The target is a bacterial DUF4160 domain-containing protein.

Target sequence: MPTIARFQGIIIYINYNDHQPPYFHARYQDQEVLVELDSGLVQGKMNKQALRMVLEWADQHDAELRENWQRARDRKPLLFIES

Starting minibinder sequence: SPEDDRRDARFFEESIASYKARTDGASGRQLRAIAREFAGLIEARHARVKDGFIRFLLGFLIRHLRARANA

Computed backbone of the complex, before any changes:
């Protein structure tokens, strides 16, 4: 898992082989969601408070998430996002 | 109520599927128009939902769709 952030037991990652449209993965315990960067659509199930933290975090880091998506497409090392 | 929750979930799932189908292969102008229409549909539902968490999810979705519509 190409991890790009960790906070509050949540792991954020973007895979190099993921396909359009742009999205990121969020993992919490045994739960996982995919969040589309453009639409904000969420696929999967996650604890409500954990998902709220993921989405609030994503709003604060939209530019960095988009940069990492493009870096993965270009097969470049991803940049870890500090809180 | 459980009945309202199932109806809202069905609306949400069907709306997501419609959005994905309509945006597949769409141009930038088409994407903005589709995002604007979908944002309006979600906003109408958001006005009636009382659950705080569901309101948060819909608000997040609305913000992203409105940003997309104005891009």

All structures and binding effects described here are computed predictions that have yet to be tested by experiment.

The first mutant, Leu65Ser in the binder's third helix, is predicted to weaken binding greatly relative to the starting design. Leu65 rests against Ser39 in a target loop, and the smaller, polar serine probably cannot cover that spot. The mutant cannot be placed reliably on the target.

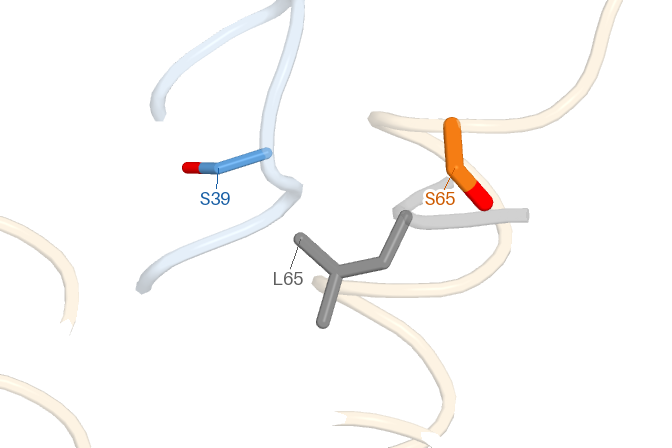
Leu65Ser is overlaid on the earlier design's pose near target Ser39, with the old side chain gray, the new one orange and the target blue. Here and below, any dashes link polar atoms that lie close in one sampled model; a bond that most other predictions lack is treated as absent in the text.

Phe56Ser, also in helix 3, ranks far lower than the starting design. The phenylalanine ring lies across Arg52, Leu55 and Glu56 of a target helix. Serine offers little of that nonpolar surface, which may be why no dependable binding mode emerges.

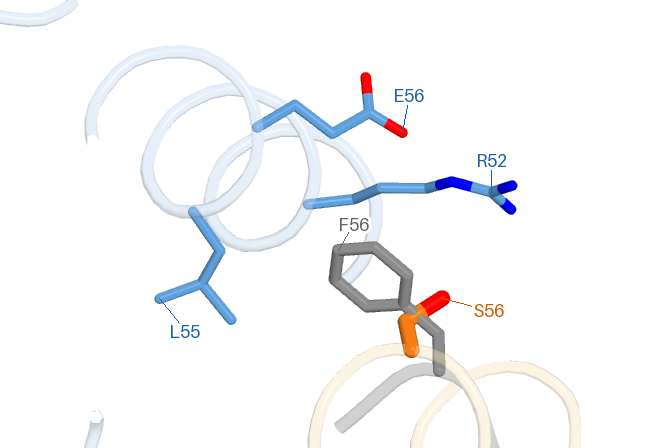
Phe56Ser is shown with target Arg52, Leu55 and Glu56.

Phe56Glu is expected to reduce affinity sharply. A glutamate could in principle pair with target Arg52, but it would also bring a charge up against the target's nonpolar Leu55 and acidic Glu56. The modelled complex is too uncertain to confirm this reading.

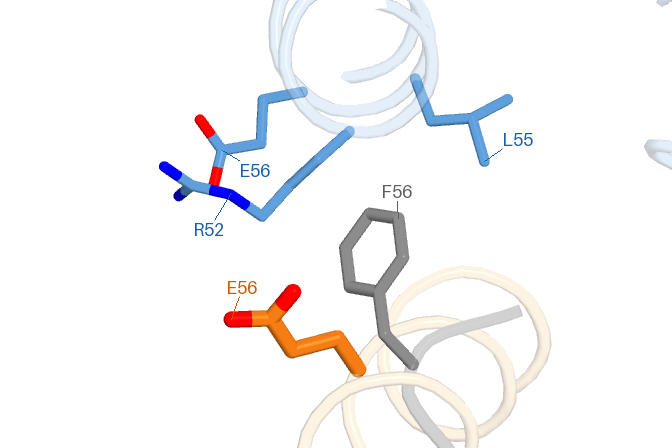
Phe56Glu appears beside target Arg52, Leu55 and Glu56.

The Phe53Tyr mutant is expected to be a weaker binder. Phe53, on helix 3, meets target Lys48 and Leu51. Tyrosine adds only a hydroxyl, which may be hard to accommodate there, although its contacts cannot be assigned with confidence.

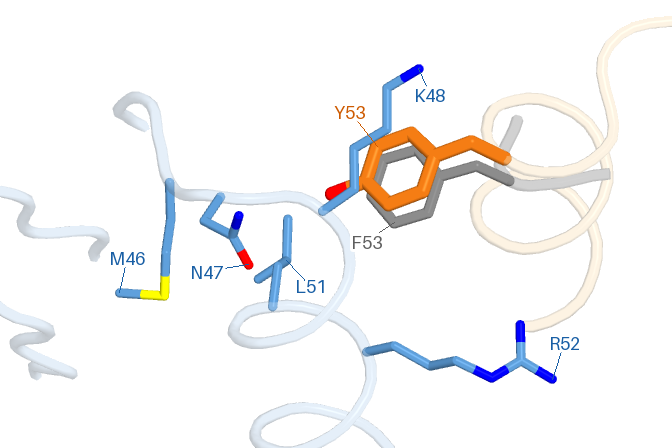
Phe53Tyr is overlaid on the earlier design's pose, near target residues including Lys48, Leu51 and Arg52.

Phe60Tyr, further along the same helix, ranks lower. Phe60 sits among target Val35, Gly40, Leu55 and Asp59, and tyrosine keeps all of these except Val35. The hydroxyl plausibly stops the ring from settling against that nonpolar strand residue.

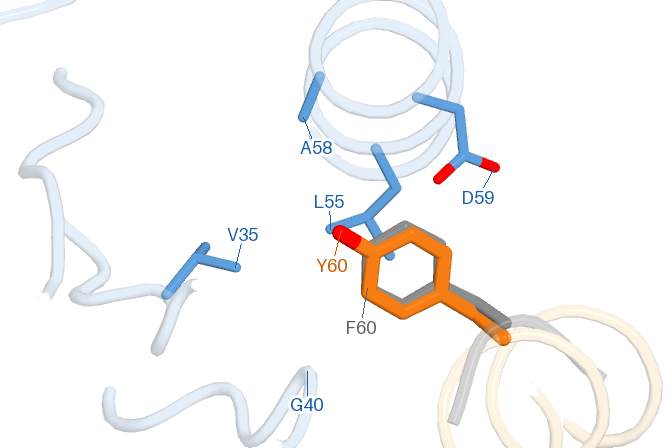
Phe60Tyr is shown among target Val35, Gly40, Leu55, Ala58 and Asp59.

In the binder's first helix, Lys20Gly is predicted to diminish binding severely. Lys20 forms a salt bridge with target Glu36 and leans on target Leu41. Glycine can do neither and may also loosen the helix, and the mutant finds no well-defined position on the target.

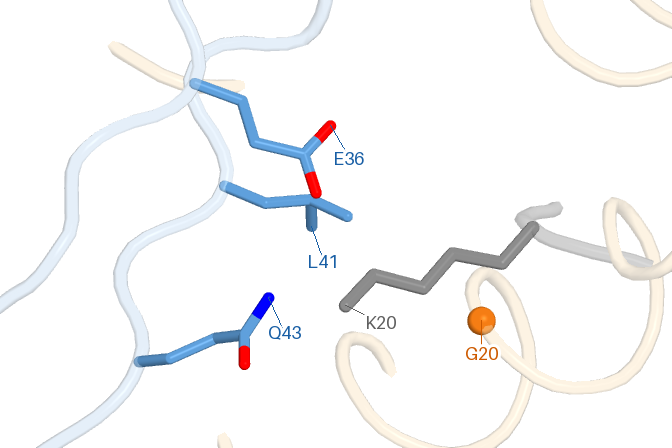
Lys20Gly is shown with target Glu36, Leu41 and Gln43.

The neighboring substitution Tyr19Gln is expected to reduce affinity. The tyrosine covers target Ser39 and Leu41, a job that a narrower, more flexible glutamine probably does less well. Where the glutamine would sit remains unclear.

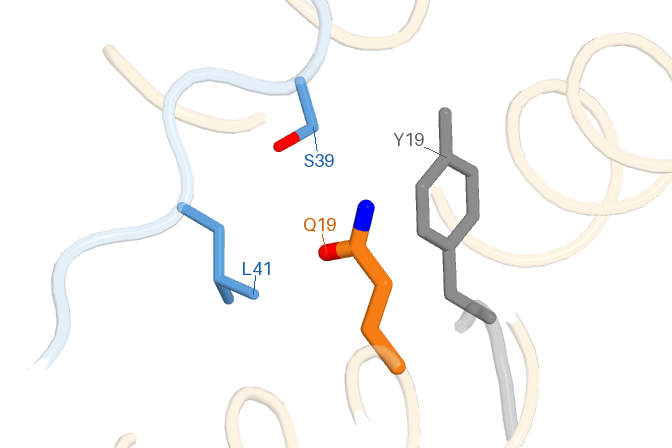
Tyr19Gln appears beside target Ser39 and Leu41.

Leu57Val, in helix 3, leaves predicted binding essentially unchanged and is not carried forward. Leucine contacts target Leu51, whereas the shorter valine only grazes target Leu55. This suggests that the original contact contributes little.

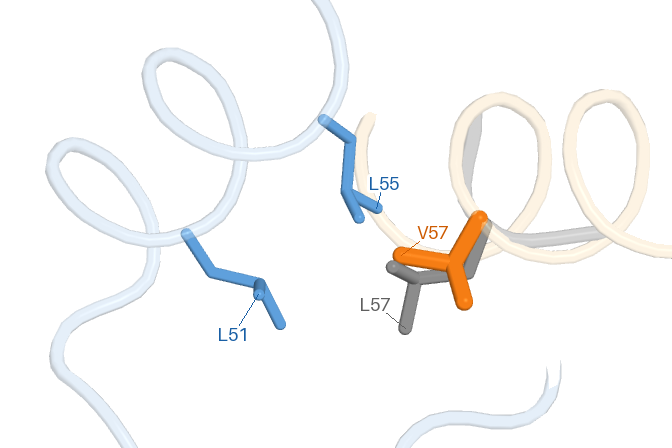
Leu57Val is shown with target Leu51 and Leu55.

Phe56Ile ranks far below the starting design. Isoleucine is still hydrophobic, yet it yields no convincing complex. Hydrophobicity alone therefore seems insufficient over target Arg52, Leu55 and Glu56, where a flat ring may fit better than a short, branched side chain.

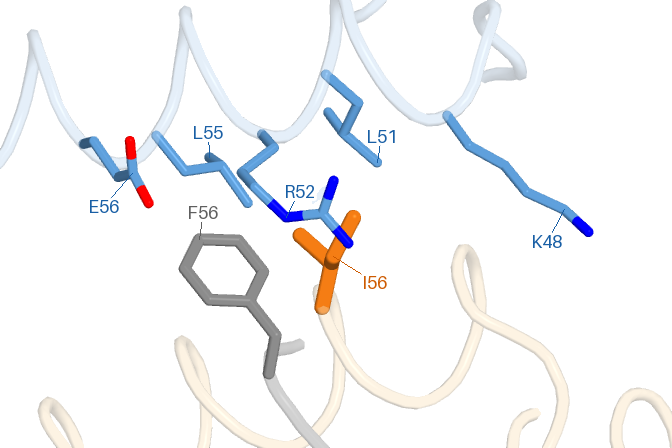
Phe56Ile is shown with target Lys48, Leu51, Arg52, Leu55 and Glu56.

With Phe56Asn, the design is expected to be a much weaker binder. Its placement is again unresolved. The amide is planar but small and polar, so it presumably cannot replace the ring's broad contact with the target helix.

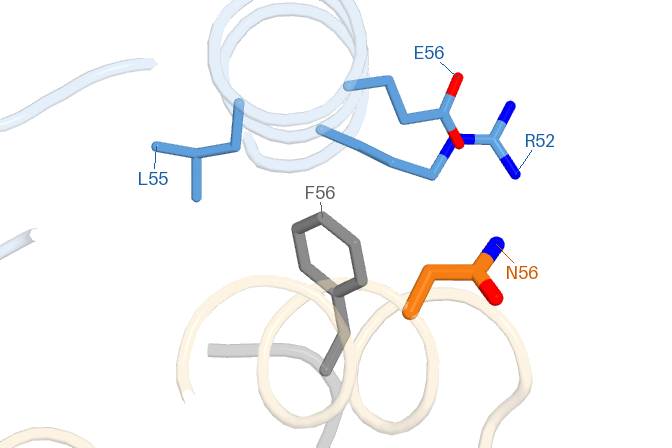
Phe56Asn appears beside target Arg52, Leu55 and Glu56.

Arg63Tyr, in helix 3, is predicted to weaken binding. Arg63 makes a salt bridge with target Asp59, which a neutral tyrosine cannot reproduce. The lost charge pair is the likely cause, though there is no trustworthy structure of the mutant complex to check.

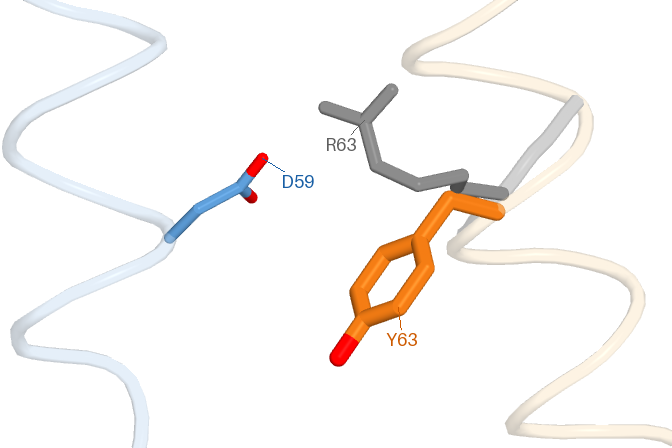
Arg63Tyr is shown with target Asp59.

Ile16Gln, in helix 1, is expected to enhance affinity greatly. Isoleucine touches target Leu41; glutamine keeps that contact, reaches target Val42 and hydrogen bonds to its backbone. A strand's exposed backbone is a natural partner for a side-chain amide, and this bond probably explains the gain. It comes even though binder Tyr19 and Leu65 draw away from target Ser39, and binder Leu61 from target Leu41. This mutant becomes the best design so far, and Gln16 is carried forward.

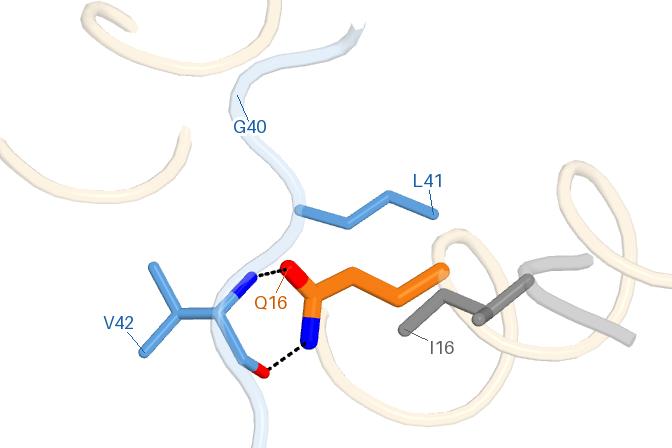
Ile16Gln is shown with target Gly40, Leu41 and Val42.

Added to the Gln16 design, Leu57Trp ranks far lower. Leu57 now only brushes target Leu51 and Leu55, while tryptophan engages both, along with target Val42. Elsewhere, binder Asp51 gains a salt bridge with target Lys48, and binder Phe53 and Leu61 pick up target Arg52 and Leu41, respectively. However, binder Lys20 loses target Leu41, and binder Phe60 loses target Val35. The bulky indole may shift the binder out of a better fit, so added contacts need not mean a better interface.

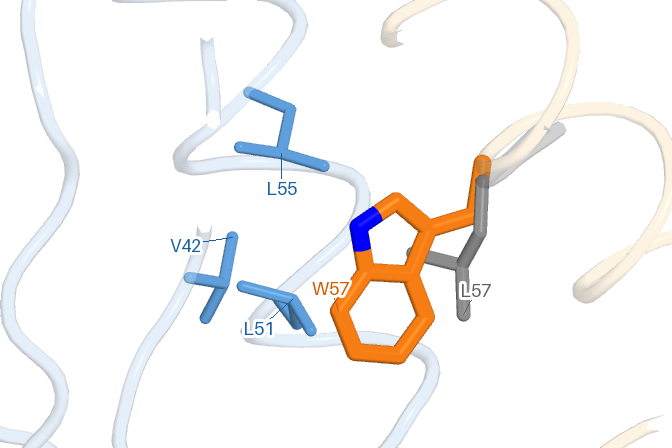
Leu57Trp appears among target Val42, Leu51 and Leu55.

Leu65His is predicted to diminish binding markedly compared with the best design so far. Leu65 makes only glancing contact with target Ser39 here, whereas histidine lies against it and hydrogen bonds to its backbone. Binder Tyr19 also regains target Ser39, and binder Leu61 regains target Leu41. These contacts do not explain the result, although both this mutant and Leu65Ser suggest a preference for a nonpolar side chain.

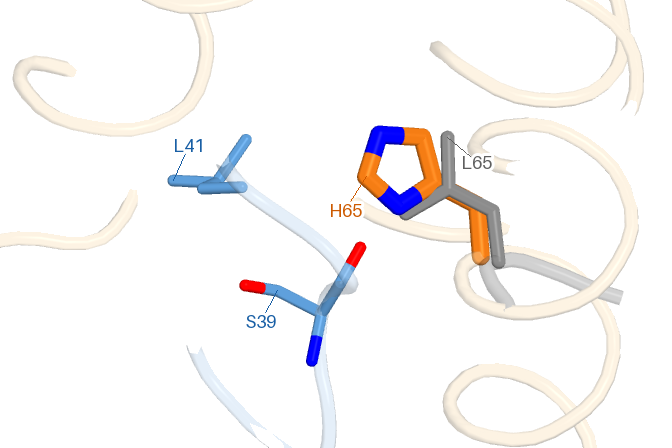
Leu65His is shown with target Ser39 and Leu41.

Arg63Lys ranks about level with the best design so far, and arginine is retained. Lysine preserves the salt bridge with target Asp59. Taken with Arg63Tyr, this implies that the positive charge matters more than which side chain supplies it.

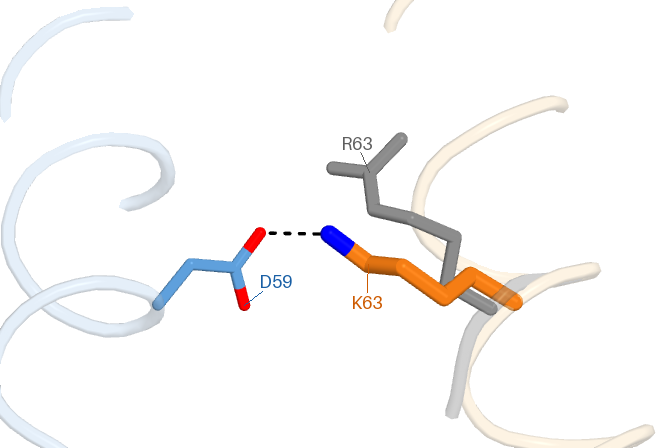
Arg63Lys appears beside target Asp59.

Arg68Val, near the end of helix 3, is predicted to boost binding. Arginine's salt bridge with Asp38 in the target loop gives way to simple packing against the same residue, and binder Leu65 closes in on target Ser39 again. A salt bridge exposed to water can be worth little, and the compact valine may let the helix sit more snugly. Val68 joins Gln16 in the best design so far.

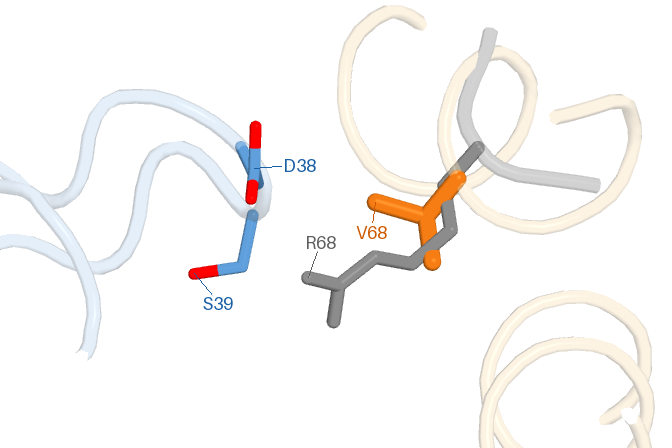
Arg68Val is shown with target Asp38 and Ser39.

Phe56Ile, now made alongside Gln16 and Val68, is expected to reduce affinity drastically. Phe56 still spans target Arg52, Leu55 and Glu56, and with isoleucine the binding mode is once more uncertain. The gains elsewhere apparently do not make the ring dispensable.

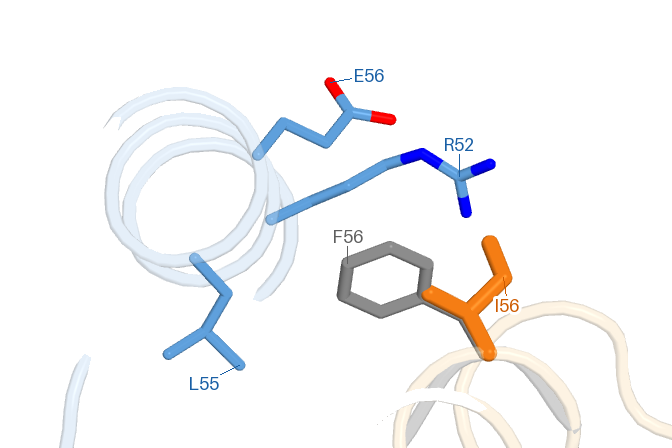
Phe56Ile is overlaid on the earlier design's pose beside target Arg52, Leu55 and Glu56.

Glu13Ile, in helix 1, ranks far lower than the best design so far. Glu13 only skims target Lys45, and the mutant has no reliable placement, so the contacts offer little explanation. Longer-range attraction to the lysine, or an effect on the binder's own helix, could be involved.

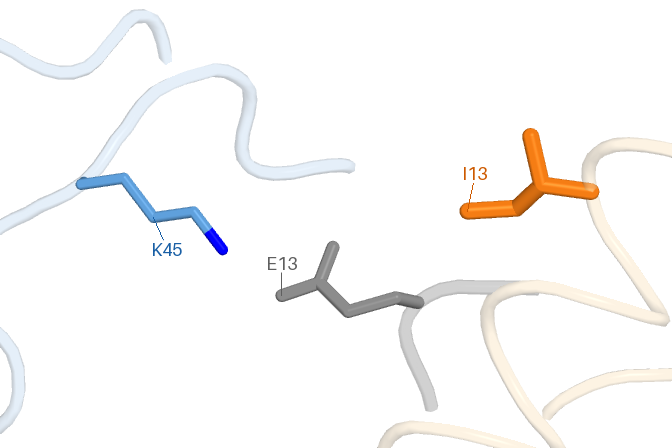
Glu13Ile is overlaid on the earlier design's pose near target Lys45.

The best design overall combines Ile16Gln and Arg68Val. It ranks far higher than the starting design, and its interface is modelled with confidence.

Final sequence: SPEDDRRDARFFEESQASYKARTDGASGRQLRAIAREFAGLIEARHARVKDGFIRFLLGFLIRHLRAVANA

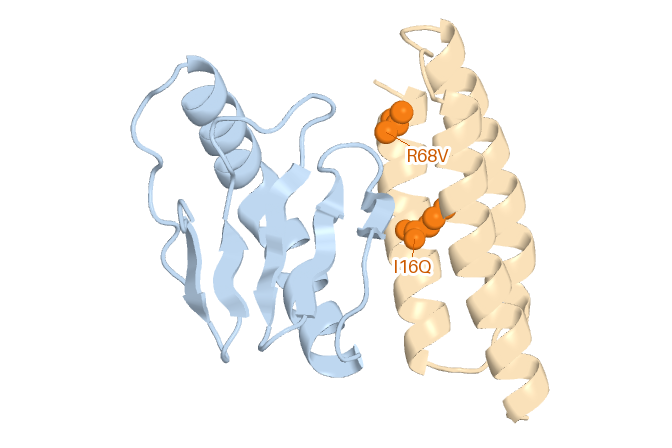
The final complex is shown with the target pale blue, the binder pale orange and the side chains from Ile16Gln and Arg68Val as orange spheres.

For this target, the predictions favor a binder that lays aromatic rings against the helix running from Lys48 to Asp59 and supplies polar partners to the nearby strands and loop. On binder helix 3, Phe53 meets target Lys48 and Leu51, Phe56 covers target Arg52, Leu55 and Glu56, and Phe60 contacts target Gly40, Leu55 and Asp59. Binder position 63 does best with arginine or lysine facing target Asp59. On helix 1, the preferred residues are glutamine at 16 for the backbone of target Val42, tyrosine at 19 over target Ser39 and Leu41, and lysine at 20 opposite target Glu36.

Against the target's Asp38 and Ser39 loop, the predictions favor nonpolar Leu65 and compact Val68. Binder His64 hydrogen bonds to target Asp59 and the backbone of target Asp38 in the final model, though no mutant tests its importance. Binder position 57 accepts leucine or valine. The predictions argue against tryptophan there, and against smaller or polar replacements for Phe56, hydroxyls on Phe53 or Phe60, polar residues at 65 and isoleucine in place of Glu13.